User: The surface this nanobody is meant to cover is a helix and its flanking loops on the THUMP domain of a probable tRNA sulfurtransferase from Streptococcus mutans serotype c.

Target: VPVAESLKQIFGIQAFSPSYKVEKSVPALEKAVQAIMVELHHEGLTFKISSKRSDHQFELDSRELNQVLGSAVFAVLPDIKAQMNHPNVNLKVEIREEAAYLSYEN

Starting nanobody: EVQLVESGGGVVQPGRSLRLSCAASGFIFSYFEMHWVRQAPGKGLEWIGNIWSSGLANYNPSLKSLVTISRDDSTNTLYLQMNSLRAEDTAIYYCARLIIGLDPLYEDSYWGKGTLVTVSS

Predicted complex (target, then binder):
Amino acid sequence: VPVAESLKQIFGIQAFSPSYKVEKSVPALEKAVQAIMVELHHEGLTFKISSKRSDHQFELDSRELNQVLGSAVFAVLPDIKAQMNHPNVNLKVEIREEAAYLSYEN
Amino acid sequence: EVQLVESGGGVVQPGRSLRLSCAASGFIFSYFEMHWVRQAPGKGLEWIGNIWSSGLANYNPSLKSLVTISRDDSTNTLYLQMNSLRAEDTAIYYCARLIIGLDPLYEDSYWGKGTLVTVSS
Repeated sequence: VPVAESLKQIFGIQAFSPSYKVEKSVPALEKAVQAIMVELHHEGLTFKISSKRSDHQFELDSRELNQVLGSAVFAVLPDIKAQMNHPNVNLKVEIREEAAYLSYEN
Repeated sequence: EVQLVESGGGVVQPGRSLRLSCAASGFIFSYFEMHWVRQAPGKGLEWIGNIWSSGLANYNPSLKSLVTISRDDSTNTLYLQMNSLRAEDTAIYYCARLIIGLDPLYEDSYWGKGTLVTVSS
């Protein structure tokens, strides 16, 4: 049983939103957002990518990163809808000195 | 500053082929999906297709057999190959950086000034 499933049994379903540590690279971030969104997707789901950087030396700025990661999601879920206000999933991406971190709230 | 510059347009006879180029600068081209869009005289915009950062392309079904989109990330160049051109392919052809499925009001989109293709005898 995945760790997230086990934690849901203990603390109740839908109240837990894990934070994922990801290699600080565009390909790794693309794979991570794809995996997360494929896992969450159901008909009618809307999403938004919200990026920020505490590491300002990262090669993409936040707006560029939002576009690149959003594009990666559409590449694997072509019928999904983006929604900037009140999305069902706001996938947050933070680029820090040591790694990138992904989290979300439904 | 994001810049997209189309080239390769001109007058071409029906039945011929033409390759358009789009030179990109001001961003890391290899990470972004890119689009071709055209506008015939007096008509609205018609989406031709896009190409993902992976190199995989997706096309307007009505144009799929006539066009091929490619990219060269080493030269930051997007290409549109058009075959068996017809008079109705006369249009201004635009290169664009945008995201399929997103409302442009919520994300920045960048467009070139376009290159005119005229298909005429």

How should I read the comparisons?

Expert: Every structure and outcome here is a computed prediction, not a measurement. Each variant is built on and compared with the current lead, initially the starting nanobody. Numbering runs sequentially along each chain, without an antibody scheme.

User: What does Y31R/D108L do?

Expert: It ranks worse than the start. It puts a positive charge in CDR1 and removes a negative one from CDR3, but neither design is placed reliably on the target, so contacts cannot explain the result.

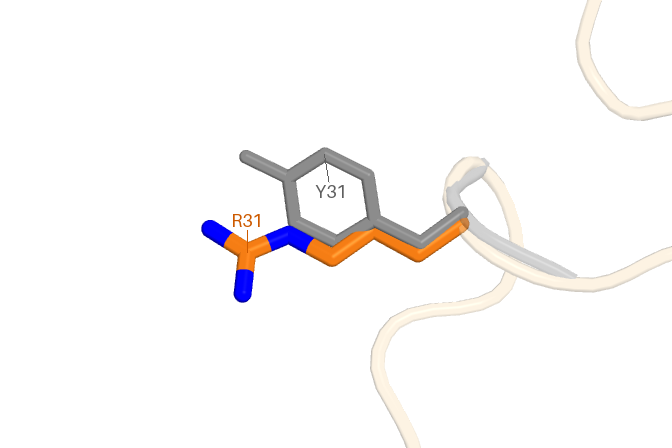
Y31R, with the old binder laid onto the new pose; in close-ups the old side chain is gray, the new one orange and any target residues blue. Here and below, any dashes link polar atoms that lie close in one sampled model; the text follows the consensus of the predictions, so the two can differ.

User: And D108T alone?

Expert: This also ranks worse. A neutral threonine replaces the CDR3 acid, and the placement stays uncertain. The aspartate may be useful, and it stays.

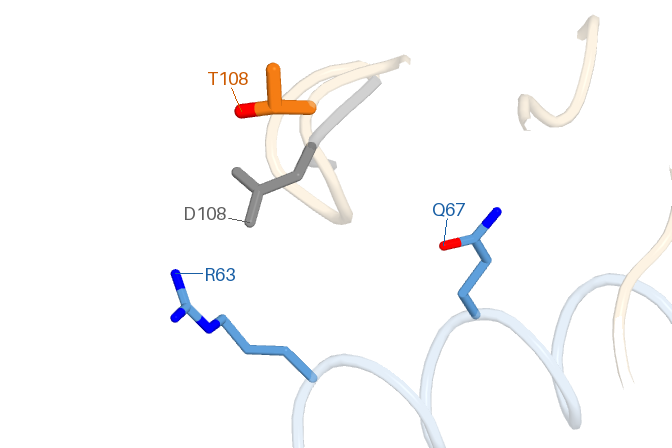
D108T, with target R63 and Q67.

User: What about L102Y in CDR3?

Expert: L102Y ranks better and becomes the current lead. The nanobody now has a credible pose, with Y102 against target F74, A82 and M84 and hydrogen-bonded to the backbone of target N66. Tyrosine probably suits this spot because it offers a broad ring to the nonpolar patch, plus a hydroxyl that leucine lacks.

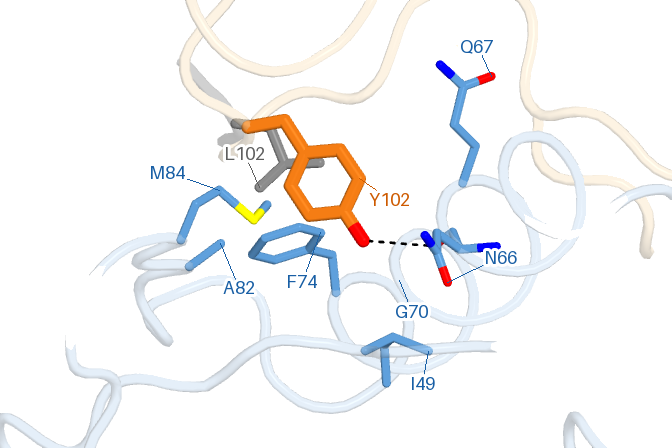
L102Y, with target residues including N66, F74, A82 and M84.

User: How does I28A/Y106F fare?

Expert: It ranks far worse, and the pose becomes uncertain. In the current lead, I28 in CDR1 rests on target E59, while Y106 in CDR3 lies against target M84 and hydrogen-bonds to target N85. Either shortening the isoleucine or removing the hydroxyl could be responsible.

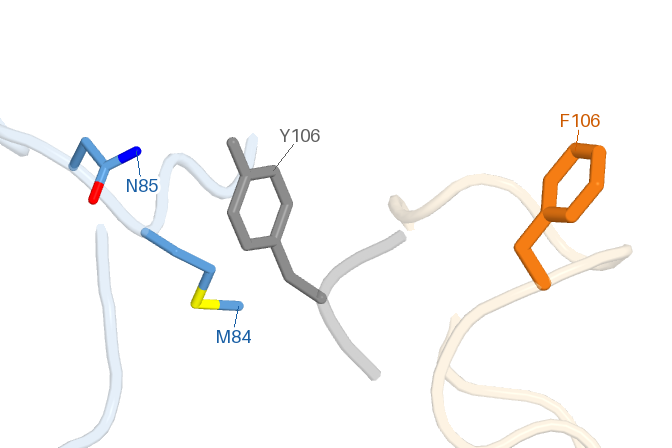
Y106F laid onto the earlier pose, with target M84 and N85.

User: What happens with I100E?

Expert: The variant ranks far worse and has no dependable placement. I100 in CDR3 only grazes target F74, so lost packing seems an incomplete explanation. A charge beside that nonpolar patch may be the greater cost.

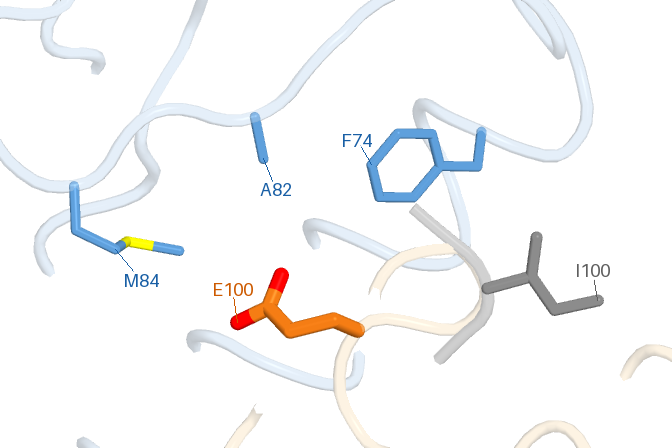
I100E laid onto the earlier pose, with target F74, A82 and M84.

User: And W52F in CDR2?

Expert: That ranks far better and joins L102Y in the current lead. Phenylalanine meets target F74 and A75, as tryptophan does, while binder Y31 gains contact with target V68. The smaller ring may let the nanobody settle more comfortably along the helix.

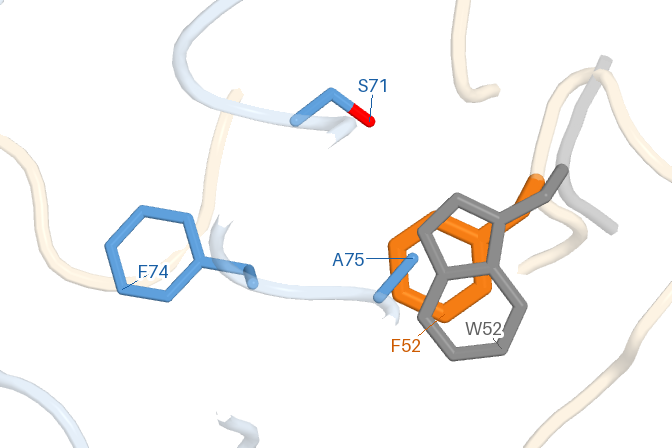
W52F, with target S71, F74 and A75.

User: What comes of E33N in CDR1?

Expert: It ranks worse. E33 contacts and hydrogen-bonds to target S71, which the shorter asparagine hardly reaches. Binder F52 gains contact with target S71 and binder I100 with target F74, but binder I99 and Y102 both lose F74, and Y102 loses its bond to target N66. Glutamate's reach seems to help hold the interface in position.

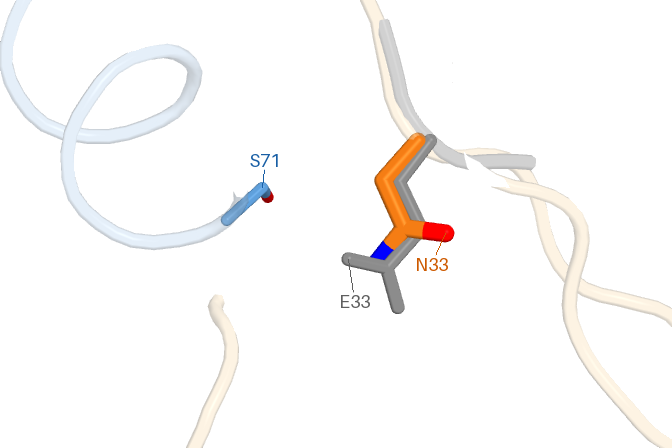
E33N, with target S71.

User: How about Y106E?

Expert: The ranking is about level, so the current lead stays. Here Y106 only brushes target R63, and glutamate finds no lasting partner. Binder Y102 loses its bond to target N66, which suggests that this bond is not decisive by itself.

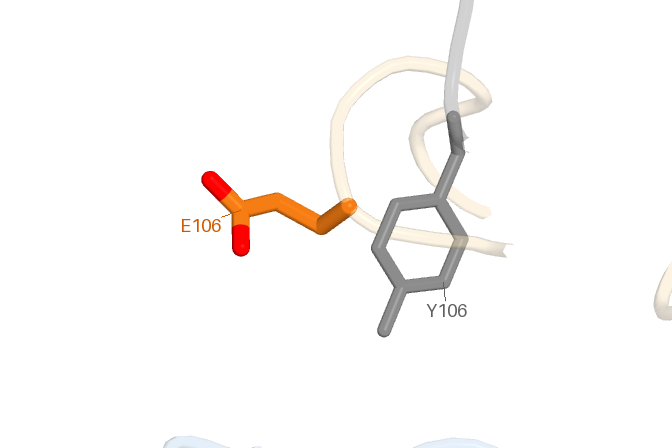
Y106E, with the old binder laid onto the new pose.

User: What does F52I/D103F do?

Expert: The pair ranks far worse. Where F52 sits against target F74 and A75, isoleucine merely skims target S71 and A75. In CDR3, D103 lightly touches target M84, and phenylalanine makes no consistent contact. Losing the ring at 52 is a plausible cause, though the changes are not separated.

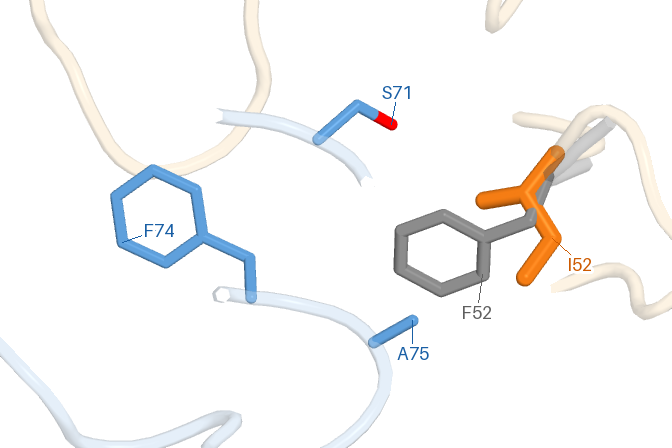
F52I, with target S71, F74 and A75.

User: And Y31H?

Expert: Histidine ranks far worse. It keeps tyrosine's hydrogen bond to target E59 and its contacts with target V26 and L60, but gives up packing against target E59 and V68. Binder Y102 gains contact with target G70. The smaller, more polar ring probably covers this largely nonpolar patch less well.

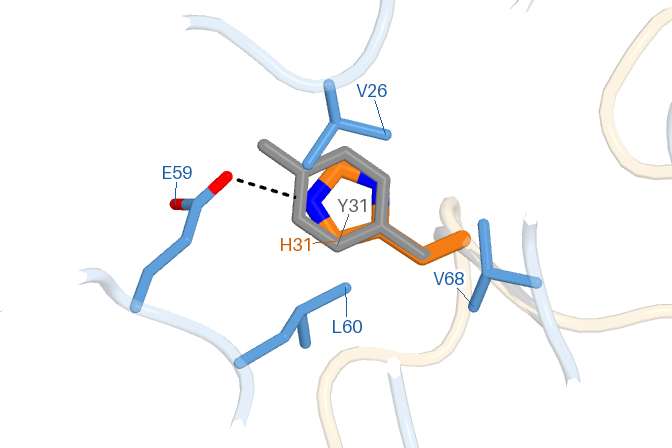
Y31H, with target V26, E59, L60 and V68.

User: Where does D103N/Y106A land?

Expert: It ranks worse. The faint contacts of binder D103 with target M84 and binder Y106 with target R63 disappear, as does the bond from binder Y102 to target N66. Y106E loses that bond at no evident cost, so the contacts leave this result largely unexplained.

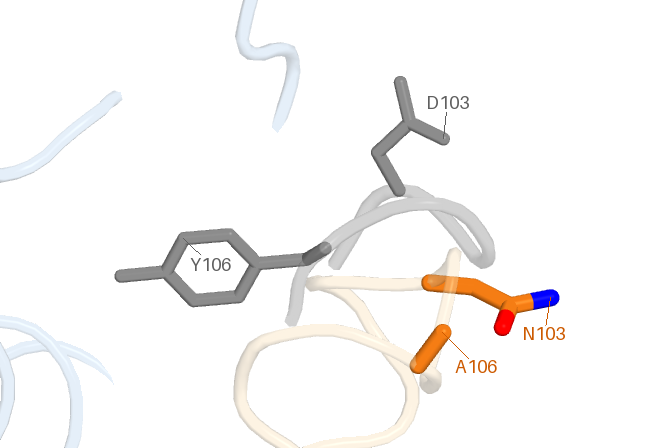
D103N/Y106A, with the old binder laid onto the new pose.

User: What about I99V/D103W in CDR3?

Expert: This variant ranks better, and both changes pass into the current lead. Valine keeps isoleucine's contacts with target Q67, S71 and F74, while W103 has no stable target partner. Binder I100 now rests on target F74, and binder Y31 loses target V68. A smaller residue at 99 may let the loop shift closer, but neither change can be credited alone.

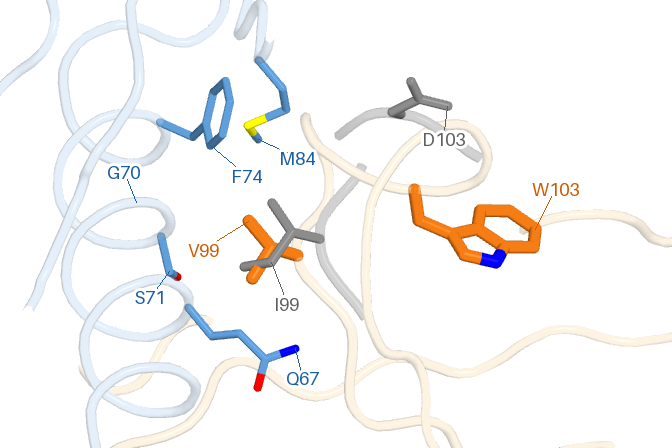
I99V/D103W, with target Q67, G70, S71, F74 and M84.

User: How does V99P/S109G compare?

Expert: It ranks far worse. Of valine's contacts, proline retains only a trace of target Q67. Binder F32 loses target L60, and the backbone of binder D108 loses its hydrogen bond to target Q67. Position 109 in CDR3 has no lasting contact either way. Proline restricts a backbone and glycine loosens it, so either could reshape the loop.

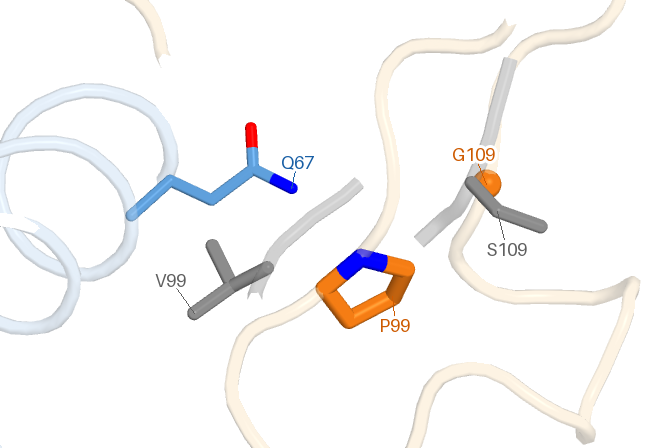
V99P/S109G, with target Q67 and the old binder laid onto the new pose.

User: What happens with Y31F/Y102R?

Expert: Together they rank far worse, leaving no trustworthy pose. F31 lacks the hydroxyl for bonding to target E59, and R102 puts a charge in place of the ring that lies on target F74, A82 and M84. Both ends of the interface are altered, so the blame cannot be divided.

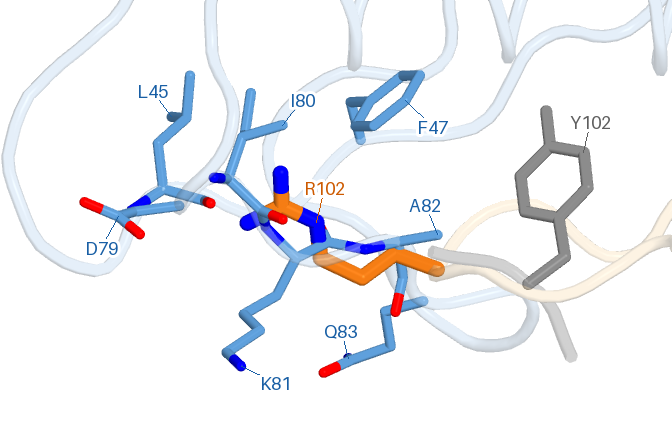
Y102R laid onto the earlier pose, with target residues including F47, K81 and A82.

User: And E33Y?

Expert: E33Y ranks far worse, and the nanobody's position becomes uncertain. A bulky ring may not fit where glutamate bonds to target S71. Taken with E33N, this points to a need for glutamate's length, flexibility or charge.

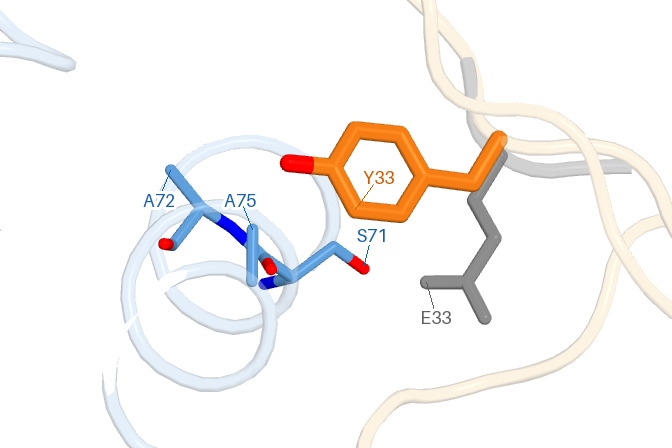
E33Y, with target S71, A72 and A75.

User: What does G101V/Y106M do in CDR3?

Expert: It ranks far worse, with no reliable placement. In the current lead, G101 lightly touches target F74 and A82, and Y106 rests on target M84. Valine might crowd that surface or strain a turn that glycine allows, though methionine could also contribute.

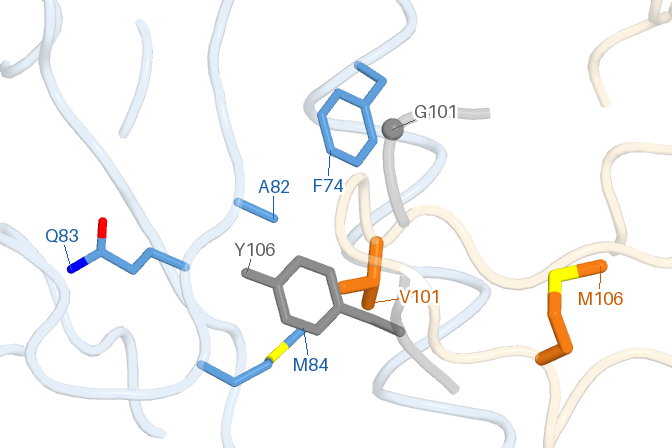
G101V/Y106M laid onto the earlier pose, with target F74, A82, Q83 and M84.

User: How about Y102F/Y106F?

Expert: Removing both hydroxyls ranks far worse. Binder F102 keeps target A82 but loses target F74, M84 and the bond to N66, while binder F106 comes away from M84. The hydroxyl at 102 may help position its ring. The tolerance of Y106E on an earlier lead supports that reading without isolating it.

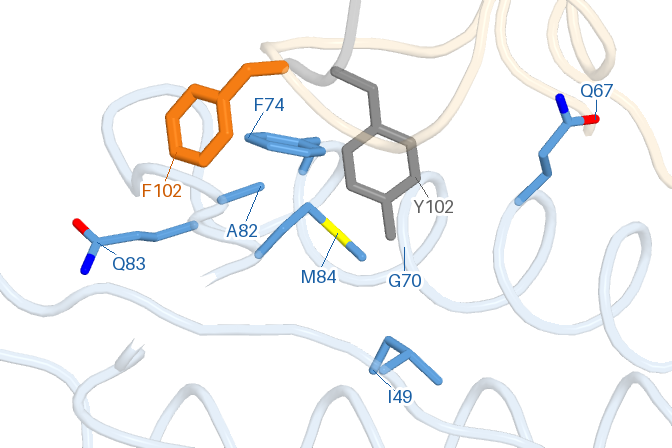
Y102F, with target residues including F74, A82 and M84.

User: And I28L?

Expert: It ranks about the same, so I28 stays. Either side chain lies against target E59, suggesting that the exact branching matters little here.

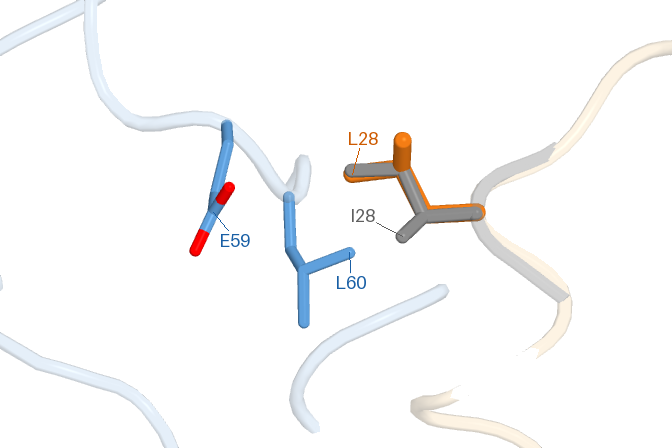
I28L, with target E59 and L60.

User: Which design ranks best overall?

Expert: The one carrying W52F/I99V/L102Y/D103W, which ranks far better than the start and has a confidently predicted interface.

Its sequence: EVQLVESGGGVVQPGRSLRLSCAASGFIFSYFEMHWVRQAPGKGLEWIGNIFSSGLANYNPSLKSLVTISRDDSTNTLYLQMNSLRAEDTAIYYCARLVIGYWPLYEDSYWGKGTLVTVSS

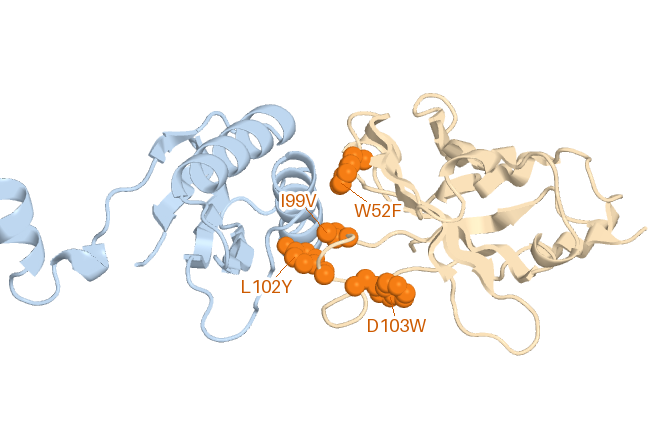
The final complex, with the target pale blue, the binder pale orange and side chains that differ from the start as orange spheres.

User: What does this target want from a binder?

Expert: The predictions favor nonpolar cover around target F74. Binder F52 supplies a ring against target F74 and A75, and outranks the larger tryptophan. Binder Y102 spans target F74, A82 and M84 while bonding to the backbone of N66. Aliphatic side chains at binder 99 and 100 complete the patch.

Toward the other end of the helix, they favor tyrosine at binder 31, against target V26, E59 and L60, and retain binder F32 against target L60, E64 and V68. Polar contacts run along the helix: binder E33 bonds to target S71, binder R97 and the D108 backbone bond to target Q67, and the D108 side chain forms a salt bridge with target R63. Binder F32 and R97 are never varied, so their roles rest on the modelled structure alone.

There is some freedom at binder 28, which accepts leucine, and at 106, which accepts glutamate on an earlier lead. The predictions disfavor an acid at binder 100, histidine at 31, and asparagine or tyrosine at 33. Paired changes also caution, less directly, against losing the ring at 52, replacing the tyrosine at 102, or putting proline at 99 or valine at 101.